A nanobody against mannose-6-phosphate isomerase

The starting design was a 115-residue nanobody that sat across strands and an adjoining loop of mannose-6-phosphate isomerase. All structures and outcomes here were computed rather than measured, and real binding may differ.

Target: MVILKTNLVDKIKEIDKPWSPVEIARVNDYVIRMALFDGEYHWHKHTNEDELFYVYKGSIVIQLKEQPDIILHEGEMAVVPRGIEHCPRALEPSYVLMFEPAVLKSKGD

Starting design: QLQLVESGGGLVQAGGSMRLSCAASRNIGEYVLGWHRQAPGKQRELVAKILLVVTYYADSVKGRFTISRDNTKNTVYLQMNSLKVEDTAVYYCAAYDNSLREWYWGQGTQVTVSS

Here is the predicted structure of the unmutated complex.
């Protein structure tokens, strides 16, 4: 078994559009994906999946309905629990890692 | 402790306008700032919130109310236009500190909309 090293700066070169995640790594049933966040996504939820957001570059706000919005700067992370409706918005073009089950659909369910 | 003081409430006729102000005792920085309201016999509900430039409005006020902030005055505003009798409530300024996970609330200001 060959252990592969991944450089996030190199992976950024594969991203040509906002909101279009690319796979970074797999860990068991989970995947790390990276996307360019630019502008505002749509309100959505993941009924059965938690989703971790980690800001590699930039700054974002995770908008929430029943609780205060969360601001994440470079190097910060938060987990949006299953069933929680949210809408991410980039304060500037941002590269964000998501740690999530491989079956998670980025657009919501 | 962060202190919030609301002003600008009062009596207004339906269709009228009113602006609420909330002065904070320190820099409003990256607080999640907002206005909530509570009508008699009802639960307190979110009206509008702002984090930096990101805003959100309850459906019942969207298009009629505007939240804004002035960092130099440490003040958040709620401009209320096209007021309805249903907007009658005590309006509370609120701030949430993401780092401390703590809420701060003002004492409230009464808004009464008469027909």

Numbering is sequential along each chain, not by an antibody scheme. In the binder's CDR2, Leu51, Leu52 and Val54 covered a largely nonpolar patch around target Val61, Ile71 and Leu91, while Lys49 formed a salt bridge with target Asp69. Binder Val32, Tyr96 and Trp103 gathered around target Pro68. This design was the first reference, the running best on which replacements were made.

The first design, p.Glu30Asp in CDR1, had lower predicted affinity. Glu30 had rested against target Ile71 and hydrogen-bonded to His73. Aspartate keeps the charge but is a carbon shorter and may not reach, although the variant could not be placed reliably enough to tell.

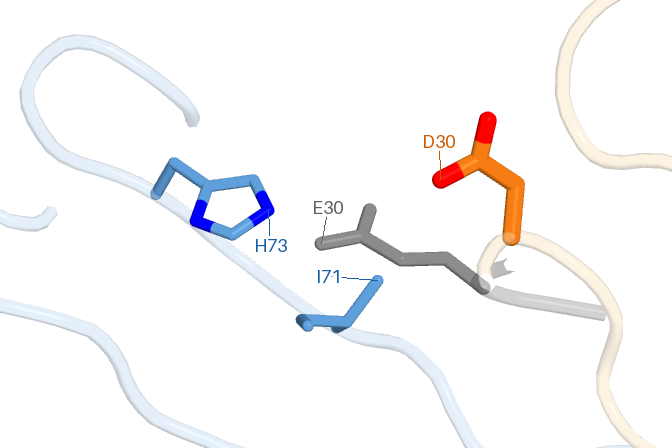
Binder p.Glu30Asp on the reference pose, with the old side chain gray, the new one orange and target Ile71 and His73 blue. Dashes in these pictures mark polar contacts in a single prediction; the text goes by what most predictions agree on, which may be fewer bonds.

Combining p.Leu52Pro in CDR2 with p.Tyr96His in CDR3 weakened predicted binding. Leu52 had covered target Ile71 and Leu91, and Tyr96 had met target Pro68. No dependable pose emerged. Proline constrains the backbone and histidine is a smaller, more polar ring, so either could have disturbed nonpolar contact.

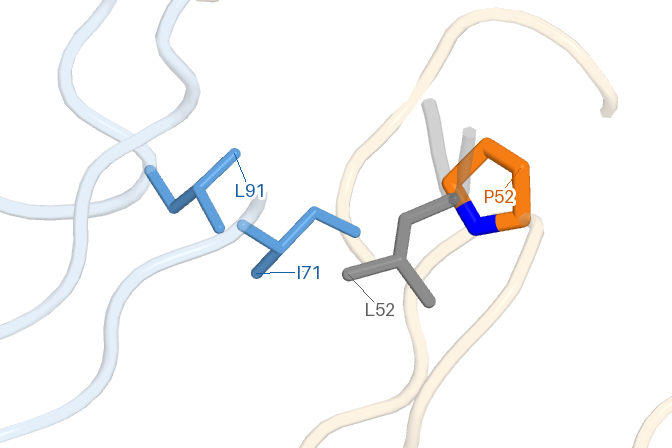
Replacement p.Leu52Pro beside target Ile71 and Leu91.

The pair p.Val54Ala and p.Trp103Leu was expected to reduce affinity. Val54 had lain against target Val61, Gln63 and Arg89, and Trp103 of CDR3 against Pro68. Both replacements remove bulk and plausibly left these surfaces less covered, but the new arrangement was uncertain.

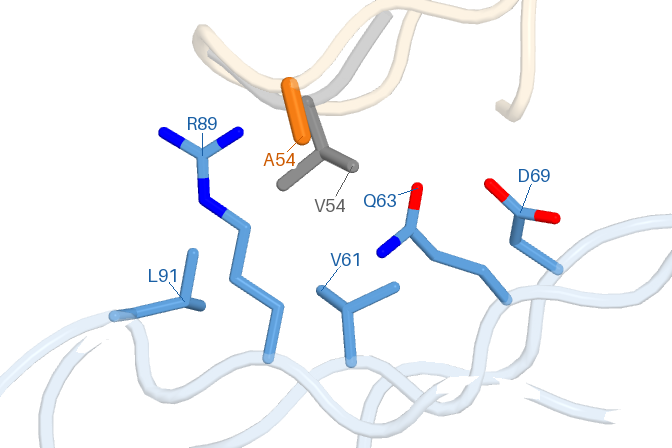
Replacement p.Val54Ala on the reference pose, near target Val61, Gln63 and Arg89.

With p.Glu30Arg, p.Val54Ile and p.Tyr96Ile, predicted affinity was lower. The design reversed a charge beside target His73, added bulk near Val61 and removed an aromatic ring from beside Pro68. Its pose was unresolved, and the effects could not be separated.

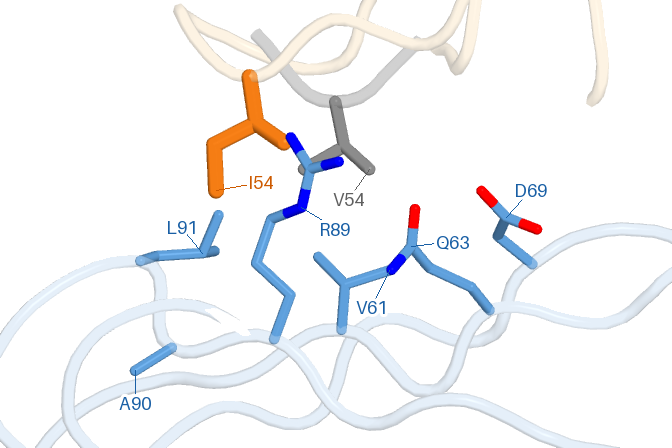
Replacement p.Val54Ile among target Val61, Gln63 and Arg89.

On its own, p.Asn98His in CDR3 gave weaker predicted binding. Asn98 had hydrogen-bonded to the backbone of target Asp69. Such bonds demand precise geometry, which a histidine ring may not reproduce; no trustworthy pose was available to check.

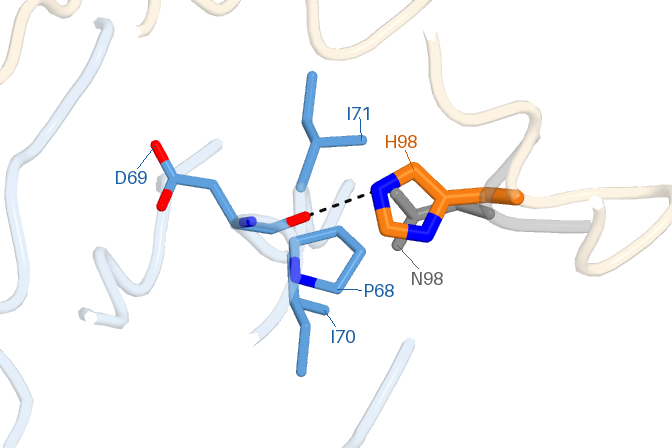
Replacement p.Asn98His alongside target Pro68 through Ile71.

A design carrying p.Leu51Val and p.Val54Thr lowered predicted affinity. Leu51 had spanned target Val61, Asp69 and Ile71. Shortening it while putting a hydroxyl at binder position 54 may have made CDR2 a poorer match for the nonpolar patch, though the new contacts remained unclear.

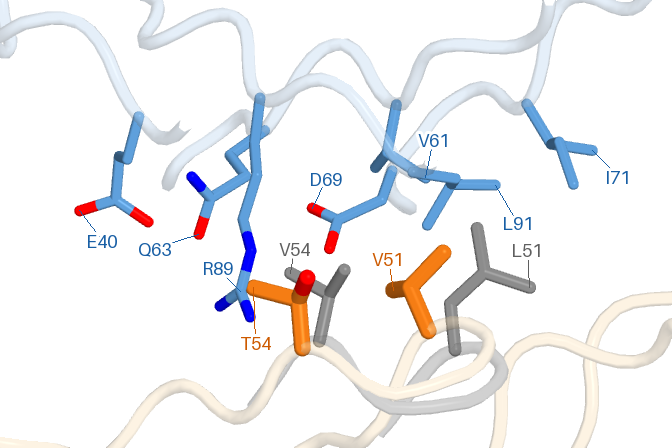
Replacements p.Leu51Val and p.Val54Thr on the reference pose, facing target Val61, Gln63 and Ile71.

Together, p.Lys49Glu, p.Tyr96Leu and p.Asn98Trp were expected to reduce affinity. The complex was not modelled with confidence. In the old pose, glutamate would face the like charge of target Asp69, Pro68 would lose an aromatic neighbour, and a bulky indole would replace the amide bonded to the target backbone.

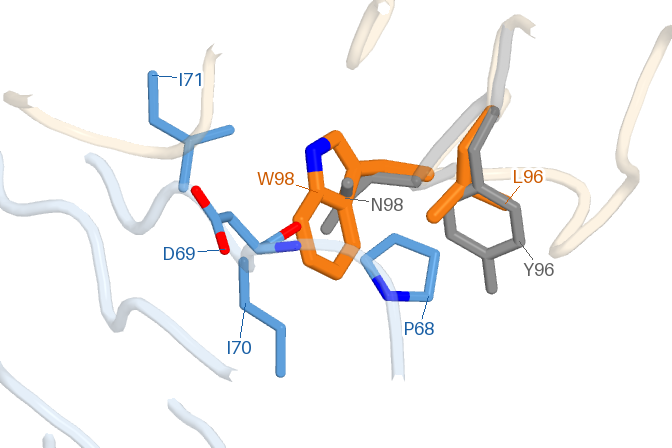
Replacements p.Asn98Trp and p.Tyr96Leu on the reference pose, by target Pro68 and Asp69.

Predicted binding was weaker for p.Lys49Thr with p.Val54Ile. Besides its salt bridge, Lys49 had hydrogen-bonded to the backbone of target Leu64 and Gln67. Short, neutral threonine probably cannot do either job, but the pose was doubtful and isoleucine was never tried alone.

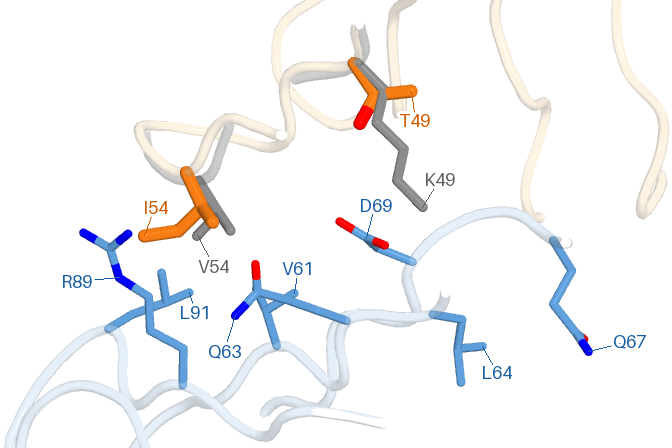
Replacements p.Val54Ile and p.Lys49Thr on the reference pose, with target Val61, Leu64, Gln67 and Asp69.

The set p.Glu30Gln, p.Val54Gln and p.Thr55His had lower predicted affinity. It removed a charge near target His73, brought an amide to Val61, and enlarged a CDR2 residue that had only grazed target Gln63. Without a reliable placement, any of these could have been responsible.

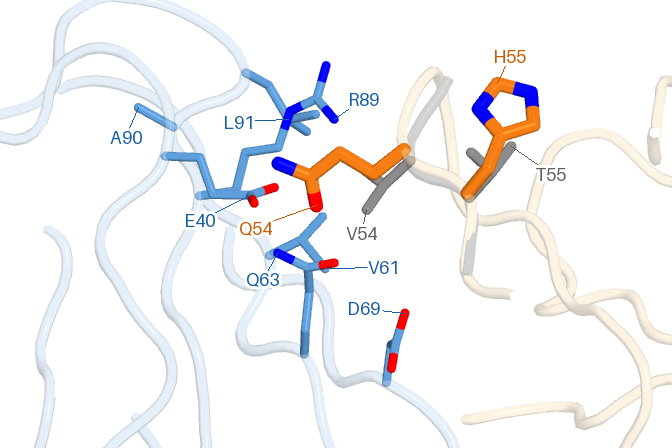
Replacements p.Val54Gln and p.Thr55His on the reference pose, near target Val61, Gln63 and Arg89.

The single replacement p.Thr55Ser weakened predicted binding. Thr55 had little contact with the target, yet losing its methyl group left the pose uncertain. The contacts did not explain this; threonine's branching may help shape CDR2.

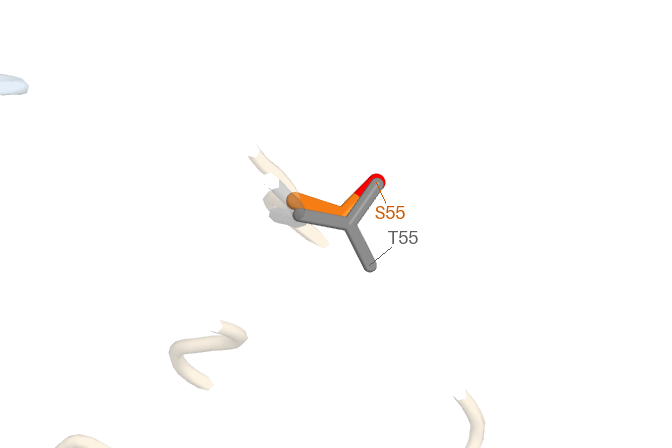
Replacement p.Thr55Ser, with no target residue close enough to draw.

With p.Leu52Phe and p.Val54Leu, predicted affinity was much higher, and this design became the reference. Phe52 kept the contacts with target Ile71 and Leu91, and Leu54 those with Val61, Gln63 and Arg89. The larger nonpolar side chains probably filled the patch more completely, though neither was tested alone. Elsewhere, binder Val32 reached target Asp69, binder Asn98 reached Ile71, and binder Tyr56 left Trp43 and gained a hydrogen bond to Glu66. Lys49 lost its close packing against target Asp69 but kept the salt bridge.

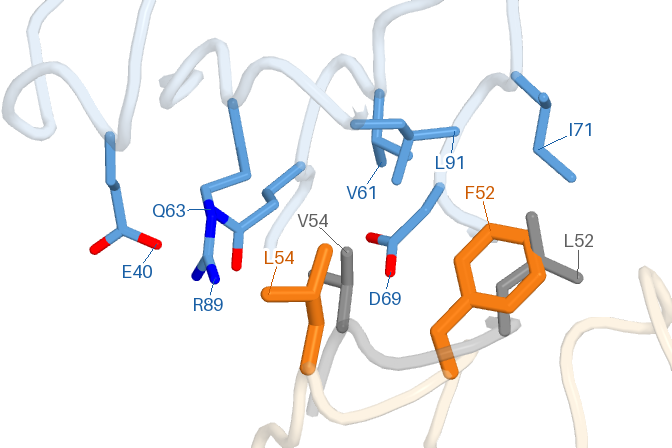
Replacements p.Val54Leu and p.Leu52Phe with target Val61, Gln63, Ile71, Arg89 and Leu91.

On that background, p.Lys49Asn with p.Tyr56Asn made predicted binding much weaker. Both CDR2 residues had held the target loop, Lys49 through its backbone and Asp69, and Tyr56 through Lys65 and Glu66. Asparagine is probably too short for either role, and no convincing pose remained.

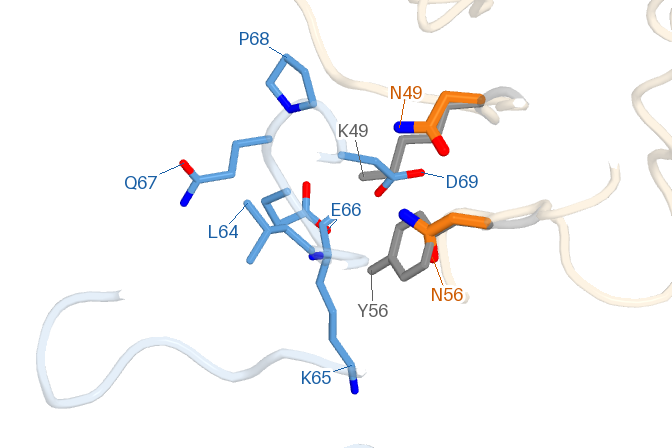
Replacements p.Lys49Asn and p.Tyr56Asn on the reference pose, along target Leu64 through Asp69.

The combination of p.Ile28Val, p.Val53Thr and p.Tyr96Phe was expected to enhance affinity, and all were carried forward. Binder position 28 in CDR1 had no lasting target contact before or after, and position 53 in CDR2 lost a glancing one with target Arg89. Phe96 still lay against target Pro68, suggesting that the ring sufficed without its hydroxyl. The contacts did not reveal which replacement helped.

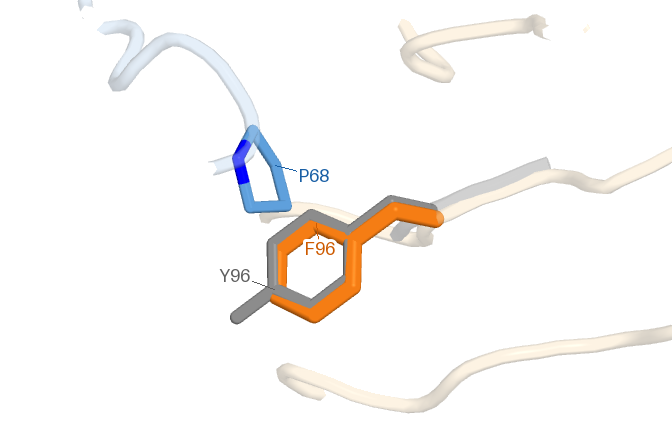
Replacement p.Tyr96Phe next to target Pro68.

Introducing p.Glu30His, p.Lys49Ser and p.Trp103Val gave far lower predicted affinity. These changed the partner of target His73, removed the charge paired with Asp69 and took a broad ring away from Pro68. The binder could no longer be placed with confidence, as in every design that replaced Lys49, though always alongside other changes.

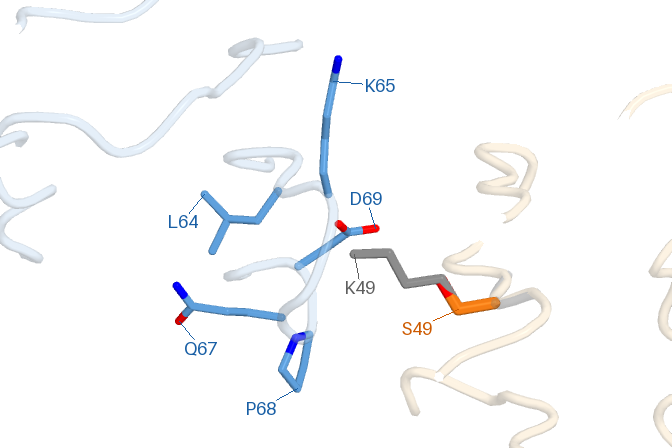
Replacement p.Lys49Ser on the reference pose, near target Leu64, Gln67 and Asp69.

After p.Phe52Ile alone, predicted binding was much weaker. In the reference, Phe52 had touched target Val61, Ile71 and Leu91, whereas the variant had no well-defined pose. Isoleucine is also hydrophobic, so size and shape seemed to matter, consistent with the earlier designs bearing leucine or proline here.

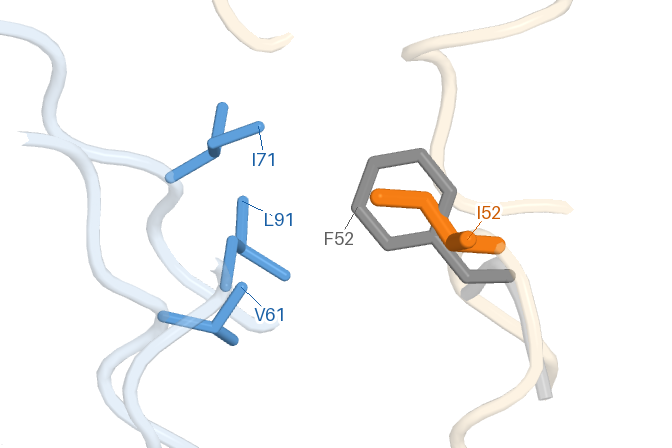
Replacement p.Phe52Ile facing target Val61, Ile71 and Leu91.

The CDR3 replacement p.Ser99Thr left predicted affinity essentially unchanged and was not kept. Neither side chain made steady contact with the target, so the extra methyl group presumably had little to act on.

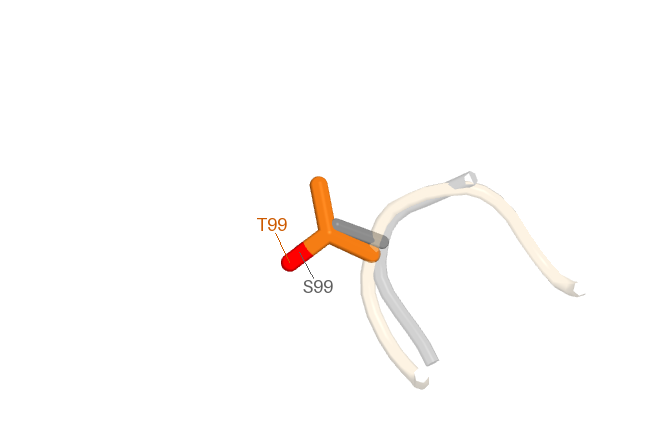
Replacement p.Ser99Thr, with no target residue within drawing range.

Pairing p.Glu30Thr with p.Tyr56Phe was expected to reduce affinity. Thr30 only brushed target Ile71 and lacked the hydrogen bond to His73. Phe56 stayed against target Lys65 but had no hydroxyl to offer Glu66. Either loss could account for the result.

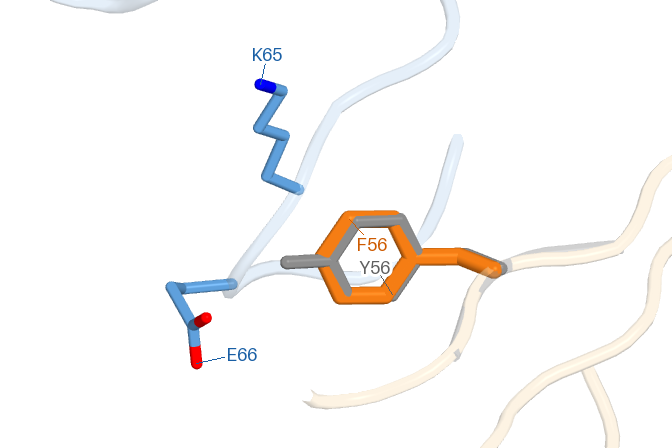
Replacement p.Tyr56Phe beside target Lys65 and Glu66.

With p.Arg101Leu in CDR3, predicted binding was stronger, and the design became the reference. Neither residue engaged the target steadily, so direct contacts gave no explanation. An effect on the loop's shape or charge was possible.

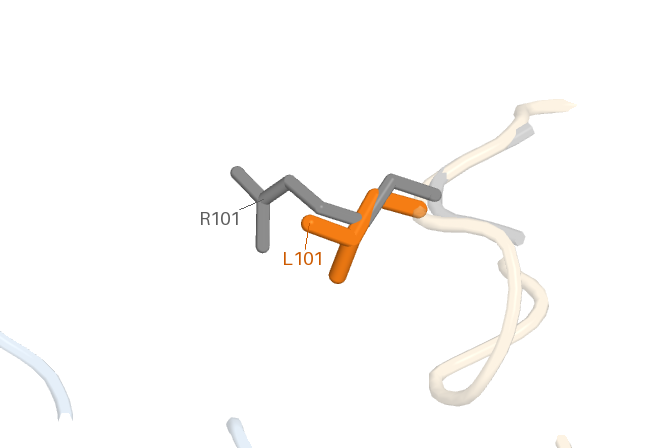
Replacement p.Arg101Leu, with no target residue near enough to show.

That design was the best overall, carrying p.Ile28Val, p.Leu52Phe, p.Val53Thr, p.Val54Leu, p.Tyr96Phe and p.Arg101Leu. Its predicted affinity was far higher than that of the starting design, and its interface was modelled with confidence.

Final design: QLQLVESGGGLVQAGGSMRLSCAASRNVGEYVLGWHRQAPGKQRELVAKILFTLTYYADSVKGRFTISRDNTKNTVYLQMNSLKVEDTAVYYCAAFDNSLLEWYWGQGTQVTVSS

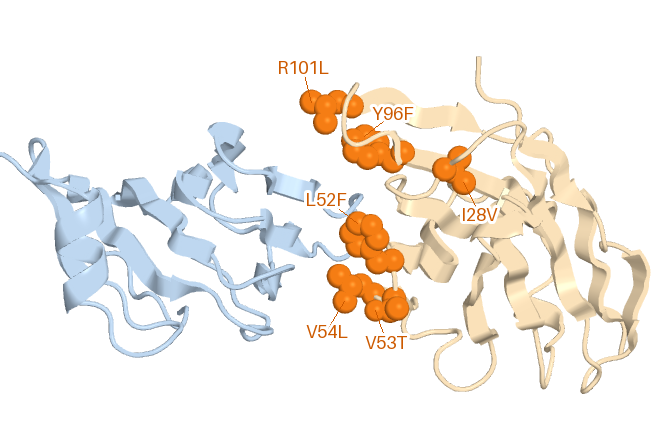
The whole final complex, with the target pale blue, the binder pale orange and side chains that differ from the start as orange spheres.

For this target, the predictions favored large nonpolar side chains over Val61, Ile71 and Leu91, supplied by binder Leu51, Phe52 and Leu54, with the clearest evidence for the ring at 52. Around target Pro68 they favored aromatic rings at binder positions 96 and 103, beside Val32. The preferred polar partners were lysine at 49 for target Asp69 and the loop backbone, tyrosine at 56 for Lys65 and Glu66, and asparagine at 98, which finally bonded to the backbone of both Asp69 and Ile71. Binder Glu30 and Thr55 were best retained, although Glu30's bond to target His73 was absent from the final model. The predictions argued against shrinking the nonpolar residues at the interface, making them polar, or shortening or reversing the charge of those that reach the target loop, with the caution that many of these replacements were only tried in combination.